Antibody variants against a bacterial glutathione S-transferase

The starting design was an antibody Fv: VH: QVQLVQSGAEVKKPGASVKVSCKAFGYTFTDDGIHWVRQAPGQGLEWVGWIFPKYGVTKYAQKFQGRVTMTRDTSISTAYMELSRLRSDDTAVYYCARSIISSRYNYMLVWGQGTMVTVSS VL: DIQMTQSPSSVSASVGDRVTIACRASQDIRDSVNWYQQRPGKAPQLLIYAADTLESGVPSRFSGSGSGTDFTLTINSLQPEDFATYYCQQDVRLLTTFGGGTKLEIK

Its target was a bacterial glutathione S-transferase: MLLRIASRDEWARDREAGAIPLDPDGFVHCSDPGTVHLPANRVFPGRHDLVLLVIDPEGLPVLWEPGDGDETGPWFPHVYGPVPADAVVAVQEFTPDTDGVFRPPPVL

In silico complex, binder last:
């Protein structure tokens, strides 16, 4: 399973459109449960409007690559195509702890 | 058996365009990507770009950005590479190759026979 | 871009020899190296992926090793059909690059 960080409004629009579109850099950024808090804290610090989209990766062009600008850091699943809305099998709330920091979610 | 069959040799003048086709057999065309790689006479391999046929998503080497267009027709399991504003140093054999998508790997398992494109005045 | 530097550019060897070809990446790429054989006038063929995994049908005299930045392809007991050019390739990212090639000539 892959995890996609999105705002509630962003997911509402993508679900209506039928797919999660590629991000501006040419793929859909996703994470695994052990690393999703890293982009959450880096890109979305302190946000309370976020959800985790749980994605079934079957049939998707997934390539695990190092994160942007961090060739020695953890690798992340990059989807080199749109993610169909019906590939999203669950949606979970994802909020920071009381100290404002996102931590790995309890998935499964 | 898995096979990629490419269109025949082309002779072009500088400034023209060429469109090379790559027809897939023996697997579900929309399941895997297609790389395009070229090789000038006596030279090494040079990556041109990639397409994922299911969605038509493309990525190009920076050197070719703005001159190359990769497309496909899923109804006939065929990928295309079009290179415009040709110049003499575009003379090469152009290969298509099936990209095996695995979570950590993207290697080129099955290659087409190659298409010679010659650019001369 | 990740550069792949291949050495030697050519080598002459006899049937039965052991030949080693090196490939160096400009940065740590873990095991994300593939090796291809190209016989004269033919398309390349995959020999090894993930630095050390032989593709199905590849003779066991071929082996790959290395991780990080330094990788090798080894041919044990060279055969006449091994006359070819060999290329390494990094696939750390979708935007991939090849080494410059090593031409293997049989004496």
């Amino acid at each position: 399973m892959l995890l996609r960080i999105a705002s509630r409004d962003e997911w509402a629009r993508d679900r209506e459109a039928g797919a999660i579109p590629l991000d501006p850099d040419g793929f859909v950024h996703c994470s695994d449960p052990g690393t999703v808090h890293l982009p959450a804290n880096r890109v979305f610090p302190g946000r309370h409007d976020l959800v985790l989209l749980v994605i079934d990766p079957e049939g998707l062009p997934v390539l695990w690559e190092p994160g942007d600008g961090d060739e020695t850091g953890p690798w992340f699943p990059h989807v080199y195509g749109p993610v169909p809305a019906d590939a999203v099998v669950a949606v979970q709330e994802f909020t920071p702890d009381t100290d404002g920091v996102f931590r790995p979610p309890p998935v499964l | 058996q898995v096979q990629l069959v490419q269109s025949g040799a082309e002779v072009k003048k500088p400034g023209a365009s060429v469109k090379v086709s790559c027809k897939a057999f023996g697997y579900t065309f929309t399941d895997d990507g297609i790389h395009w790689v070229r090789q000038a006479p006596g030279q090494g391999l040079e990556w041109v770009g990639w397409i994922f046929p299911k969605y038509g998503v493309t990525k190009y080497a920076q050197k070719f950005q703005g001159r190359v267009t990769m497309t496909r027709d899923t109804s006939i399991s065929t990928a295309y590479m079009e290179l415009s504003r040709l110049r003499s140093d575009d003379t090469a054999v152009y290969y298509c190759a099936r990209s095996i998508i695995s979570s950590r790997y993207n290697y080129m398992l099955v290659w087409g026979q190659g298409t010679m494109v010659t650019v001369s005045s | 871009d990740i550069q792949m530097t291949q050495s030697p550019s050519s080598v002459s060897a006899s049937v039965g020899d052991r030949v080693t070809i090196a490939c160096r990446a400009s940065q740590d790429i873990r095991d994300s190296v593939n090796w291809y054989q190209q016989r004269p006038g033919k398309a390349p063929q995959l020999l090894i992926y993930a630095a050390d995994t032989l593709e199905s049908g590849v003779p066991s005299r071929f082996s790959g090793s290395g991780s990080g930045t330094d990788f090798t392809l080894t041919i044990n007991s060279l055969q006449p059909e091994d006359f070819a050019t060999y290329y390494c390739q990094q696939d750390v990212r979708l935007l991939t690059t090849f080494g410059g090639g090593t031409k293997l000539e049989i004496k």

All structures and binding changes here came from computational prediction, and none was measured. Residues are numbered sequentially along each chain.

The Fv sat across a target strand, Val62 to Pro66, and the neighbouring loops. Heavy CDR2 covered target Pro61, Tyr80 and Pro82, while heavy CDR3 hydrogen-bonded to the strand's backbone. The light chain met target Glu65, Pro66, Glu71 and Trp75. Each candidate was built on and compared with the reference, the best design up to that point.

1. Heavy Y105W + light R30H changed a tyrosine that grazed target Leu63 and an arginine that lay against target Trp75 and hydrogen-bonded to the Gly73 backbone. The pair was predicted to weaken binding and was dropped. No reliable placement emerged, though histidine may have been too short to replace arginine.

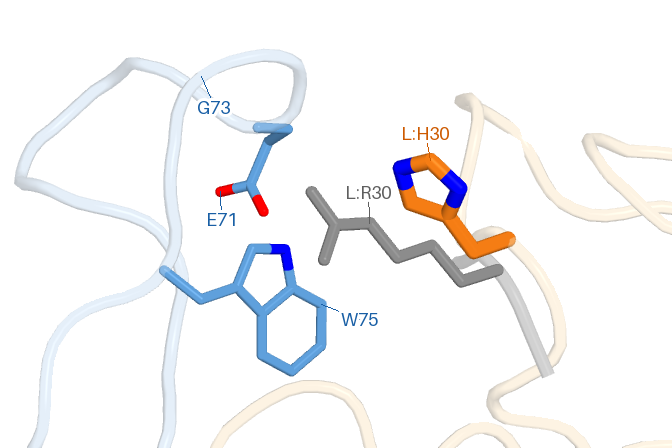
Light R30H near target Glu71, Gly73 and Trp75, with the old side chain gray, the new one orange and target residues blue. In every panel, a dashed line is a polar contact in that particular model; some don't hold up in repeat predictions, and the text doesn't count them.

2. Heavy V57T + S102D altered a valine touching target Leu22 and Tyr80 and a serine skimming target Val62 and Leu63. The mutations were predicted to be tolerated, with little change, so the reference stayed. Heavy Thr57 touched target Tyr80 and hydrogen-bonded to its backbone, while heavy Asp102 found no lasting partner. The effects may have been small or offsetting.

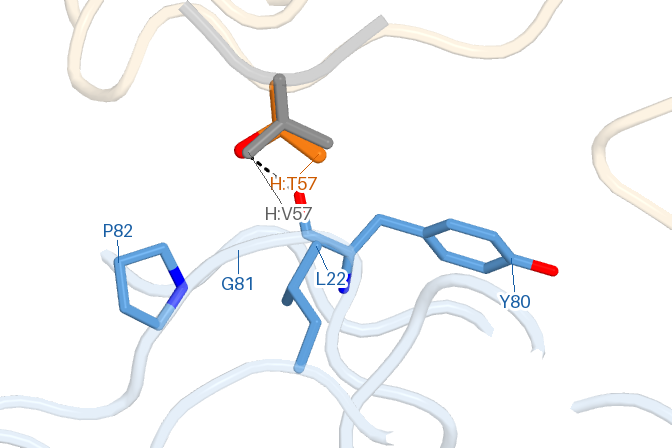
Heavy V57T beside target Leu22, Tyr80, Gly81 and Pro82.

3. Heavy Y55F + S103N replaced a tyrosine resting on target Pro82 and a serine bonded, backbone to backbone, to target Trp64. This candidate was expected to be a much weaker binder. Its placement was uncertain; asparagine might have disturbed the close approach to the strand, but neither mutation was tested alone.

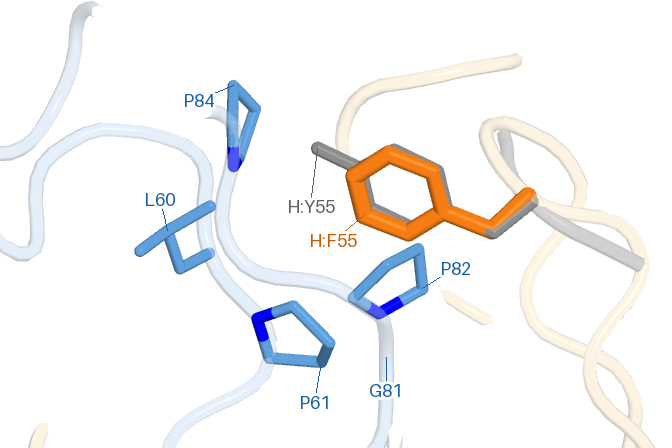
Heavy Y55F among target Leu60, Pro61, Pro82 and Pro84.

4. Heavy D32S + M108L involved two residues without consistent target contacts. The combination was predicted to be severely damaging. It gave no dependable complex, a result the contacts did not explain.

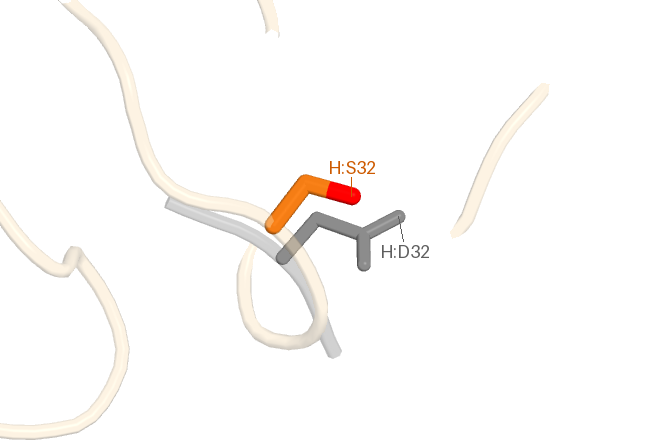
Heavy D32S, with no target residue close enough to draw.

5. Heavy K54W + Y55F exchanged a lysine brushing target Gly59 and the tyrosine on target Pro82. Binding was predicted to weaken greatly. The Fv could not be positioned with confidence, perhaps because a bulky tryptophan fitted poorly beside the target loop.

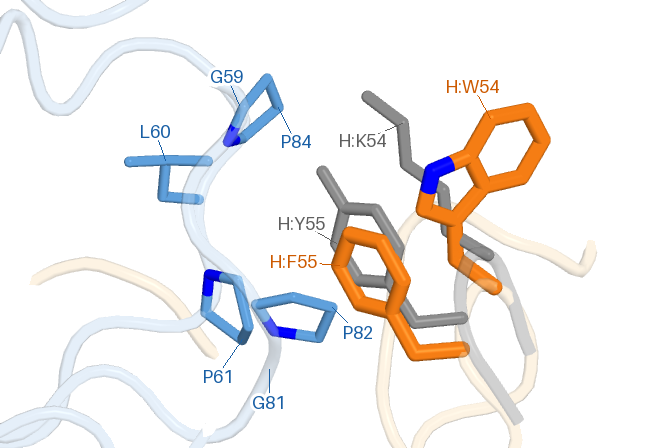
Heavy K54W + Y55F near target Gly59, Pro61 and Pro82.

6. Heavy I101R + light L94D replaced an isoleucine against target Pro61 and a leucine that touched target Tyr80 and bonded through its own backbone to target Glu65. A far weaker binder was expected. No trustworthy arrangement was found; burying charges against these largely nonpolar surfaces was probably costly.

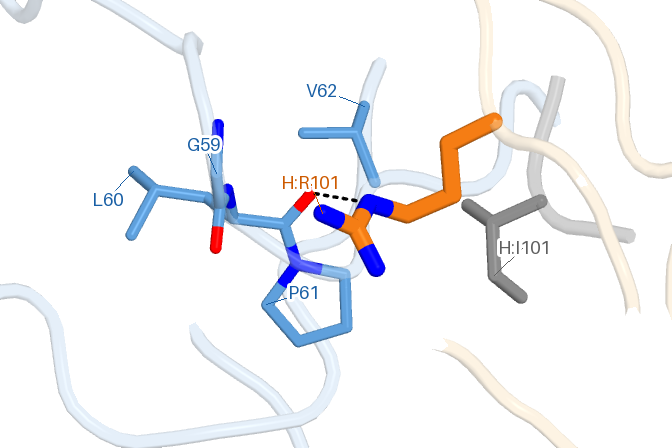
Heavy I101R beside target Gly59, Leu60, Pro61 and Val62.

7. Heavy Y55F + light V92A trimmed the tyrosine on target Pro82 and a valine touching target Pro66 and Trp75. The pair was predicted to strengthen binding greatly and became the reference. Heavy Phe55 contacted target Pro61 and Pro82, light Ala92 retained target Trp75, and heavy Ser103 added a backbone bond to target Val62, although heavy Val57 and Lys59 lost contacts. Smaller side chains may have allowed closer seating. Since Y55F also appeared in candidates 3 and 5, its partner mutation evidently mattered.

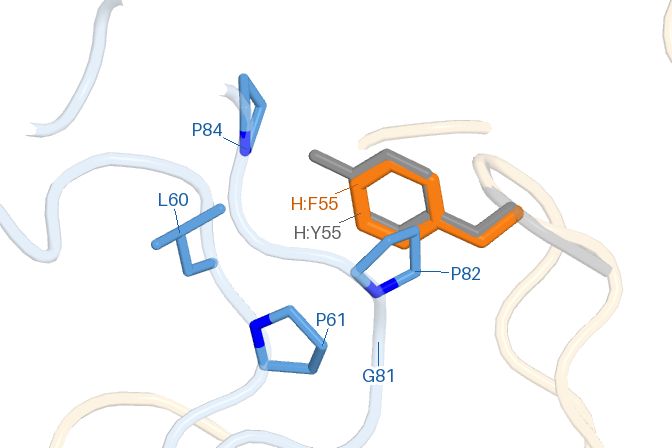
Heavy Y55F with target Leu60, Pro61, Pro82 and Pro84.

8. Heavy F52N + light R93H changed a phenylalanine on target Pro61 and an arginine that lay along target Pro66 and hydrogen-bonded to its backbone. Together they were predicted to be highly damaging. The new contacts were unresolved, but shorter polar residues plausibly covered both prolines less well.

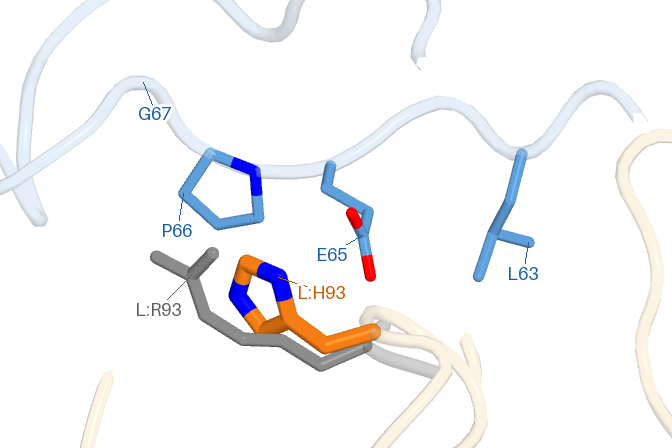
Light R93H, laid onto the earlier design's pose, near target Leu63, Glu65, Pro66 and Gly67.

9. Heavy F52W + light I29M altered the same phenylalanine on target Pro61 and an isoleucine at the fringe of target Trp75. The candidate was expected to bind much more weakly. It had no convincing placement, possibly because tryptophan was too large for the space at target Pro61.

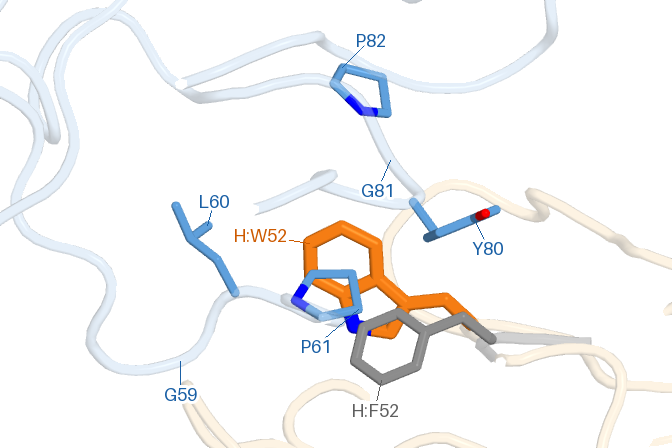
Heavy F52W near target Pro61, Tyr80 and Pro82.

10. Heavy K54P + light I29L replaced residues in marginal contact with target Gly59 and Trp75, respectively. The mutations were predicted to weaken binding sharply. Heavy Pro54 made no stable contact, light Leu29 still grazed target Trp75, and heavy Ser103 lost its backbone bonds to target Val62 and Trp64. Proline may have reshaped heavy CDR2 and shifted the Fv along the strand.

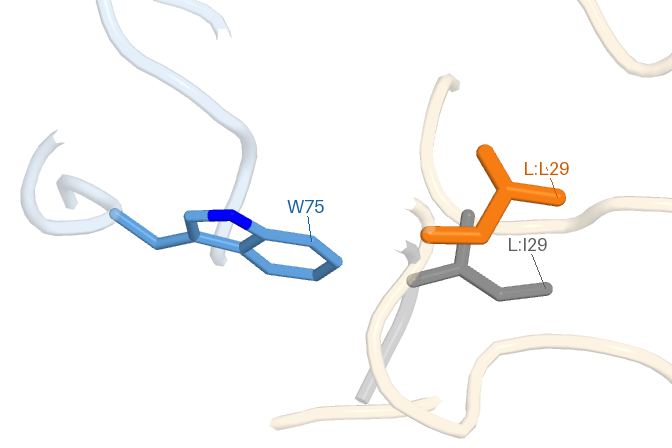
Light I29L beside target Trp75.

11. Heavy V57T + light D91G changed a valine by then only skimming target Leu22 and Tyr80 to Pro82, and an aspartate brushing target Leu63. This combination was predicted to be advantageous and was carried forward. Heavy Thr57 settled against target Tyr80 and Gly81, while light Gly91 remained peripheral. Removing a charge near leucine may have helped, since V57T brought no net gain in candidate 2, though its partner and background differed there.

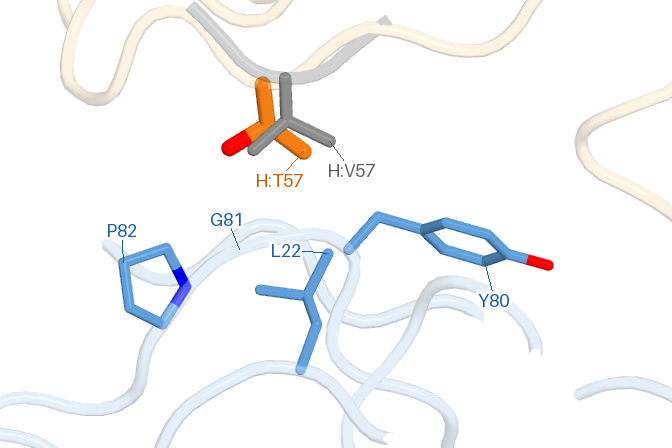
Heavy V57T with target Leu22, Tyr80, Gly81 and Pro82.

12. Light R30L + A92Y exchanged two residues lying against target Trp75. The result was expected to be a far weaker binder. Yet both kept that contact, light Tyr92 reached target Pro66 and hydrogen-bonded to target Glu71, and further contacts appeared elsewhere. These gains left the decline unexplained: a busier interface was not necessarily a better one.

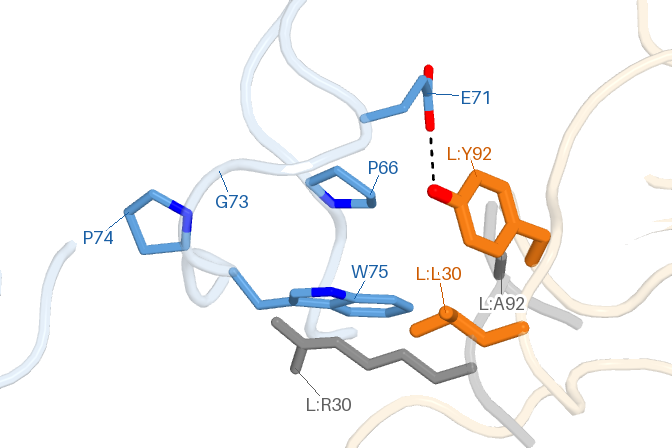
Light R30L + A92Y near target Pro66, Glu71 and Trp75.

13. Heavy S99G + S103G removed two serine side chains, the first without a regular target partner, the second on the residue whose backbone bonded to target Trp64. Binding was predicted to strengthen, making this the reference. Heavy Gly99 remained unengaged and Gly103 preserved the bond. Heavy Lys54 gained a hydrogen bond to the target Gly59 backbone, and heavy Arg104 met target Trp75. Glycine's conformational freedom may have eased the fit of heavy CDR3.

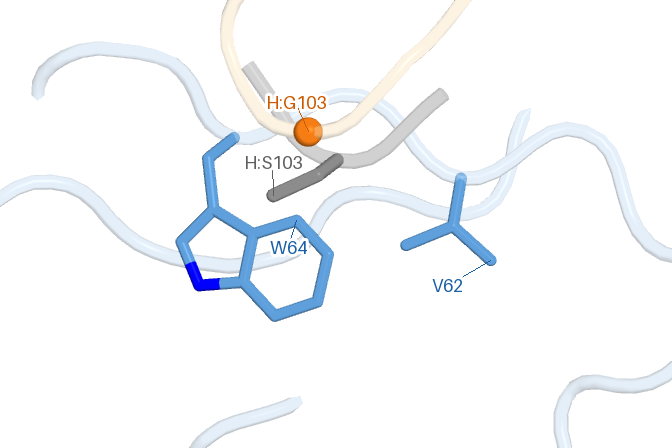
Heavy S103G beside target Val62 and Trp64.

14. Heavy N106P + light R93P replaced an asparagine against target Leu63 and the arginine bonded to the target Pro66 backbone. The pair was predicted to be very damaging. Both prolines still touched those partners, but the arginine's hydrogen bond vanished, as did that between heavy Gly103 and target Trp64. Proline's constrained backbone probably distorted one or both loops.

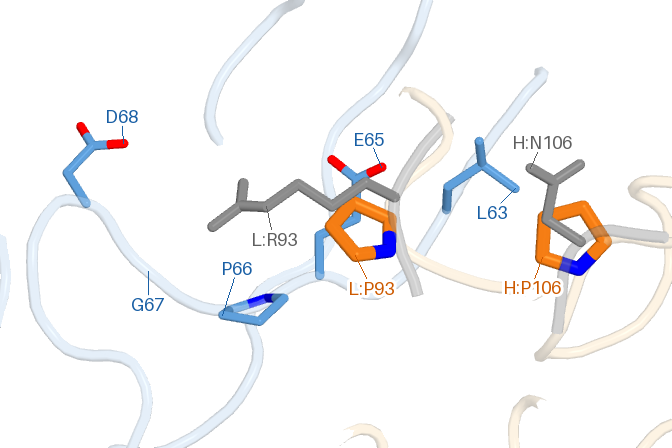
Heavy N106P + light R93P near target Leu63, Glu65 and Pro66.

15. Heavy F52L + R104F altered the phenylalanine on target Pro61 and the arginine on target Trp75. A weaker binder was expected. Both contacts survived and heavy Phe104 also reached target Trp64, but heavy Trp50, Phe55 and Thr57 lost touch with target Pro61, Leu60 and Gly81, respectively. The ring of heavy Phe52 may have supported its neighbours.

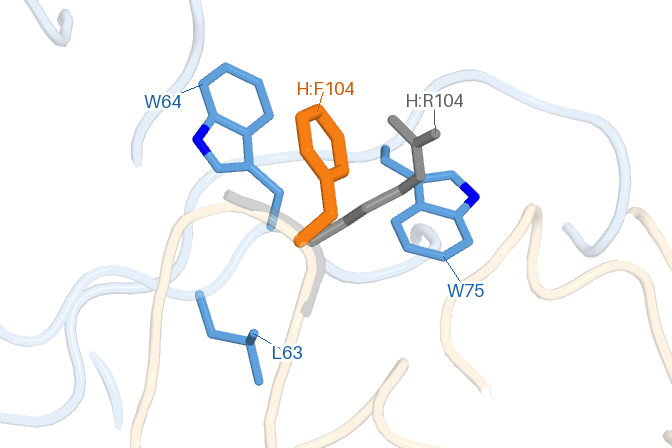
Heavy R104F beside target Leu63, Trp64 and Trp75.

16. Heavy W50F + light R30Y changed a tryptophan spanning target Pro61 and Tyr80 and an arginine against target Trp75. These mutations were predicted to weaken binding, and the reference stood. Light Tyr30 kept its contact, whereas heavy Phe50 had no persistent one. The smaller ring probably fell short, and new contacts from heavy Phe55 and Thr57 apparently did not compensate.

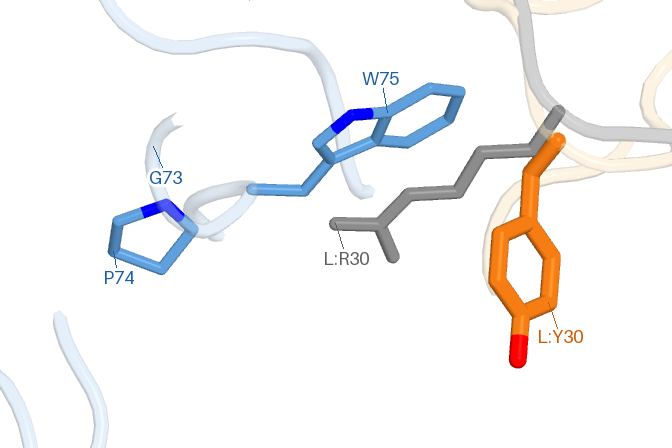
Light R30Y near target Gly73, Pro74 and Trp75.

The best design overall was candidate 13, carrying heavy Y55F + V57T + S99G + S103G and light D91G + V92A. Its interface was modelled with confidence, and it was expected to be a much stronger binder than the start.

Its sequence was: VH: QVQLVQSGAEVKKPGASVKVSCKAFGYTFTDDGIHWVRQAPGQGLEWVGWIFPKFGTTKYAQKFQGRVTMTRDTSISTAYMELSRLRSDDTAVYYCARGIISGRYNYMLVWGQGTMVTVSS VL: DIQMTQSPSSVSASVGDRVTIACRASQDIRDSVNWYQQRPGKAPQLLIYAADTLESGVPSRFSGSGSGTDFTLTINSLQPEDFATYYCQQGARLLTTFGGGTKLEIK

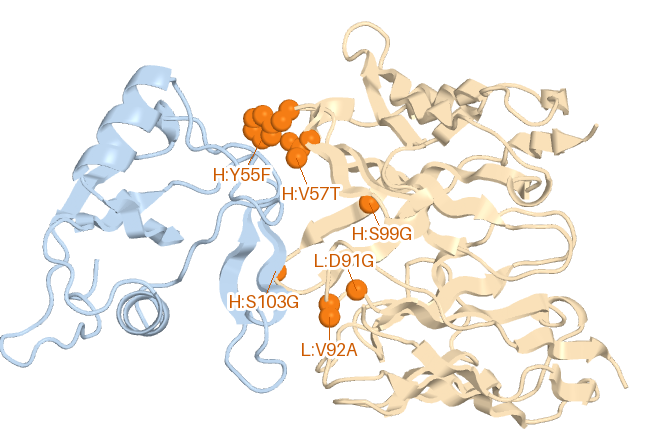
The whole final complex, with the target pale blue, the binder pale orange and side chains that differ from the start as orange spheres.

Against this target, the predictions favoured aromatic cover for the patch around target Pro61, Tyr80 and Pro82, supplied by heavy Trp50, Phe52 and Phe55 with the compact Thr57 alongside. They also favoured hydrogen bonds along the strand: from the heavy Gly103 backbone to target Trp64, the light Leu94 backbone to target Glu65, and light Arg93 to the target Pro66 backbone. Heavy Ile101 and Asn106 covered target Leu63, while the long side chains of heavy Arg104 and light Arg30 joined light Ala92 at target Trp75.

Small residues at heavy 99 and 103 and light 91 and 92 accompanied the predicted gains. Disfavoured candidates replaced heavy Trp50 or Phe52 or the interface arginines, put prolines in the loops, added bulk at light 92, or introduced charges at heavy 101 and light 94. Because the mutations came in pairs, each preference at a single position remained an inference.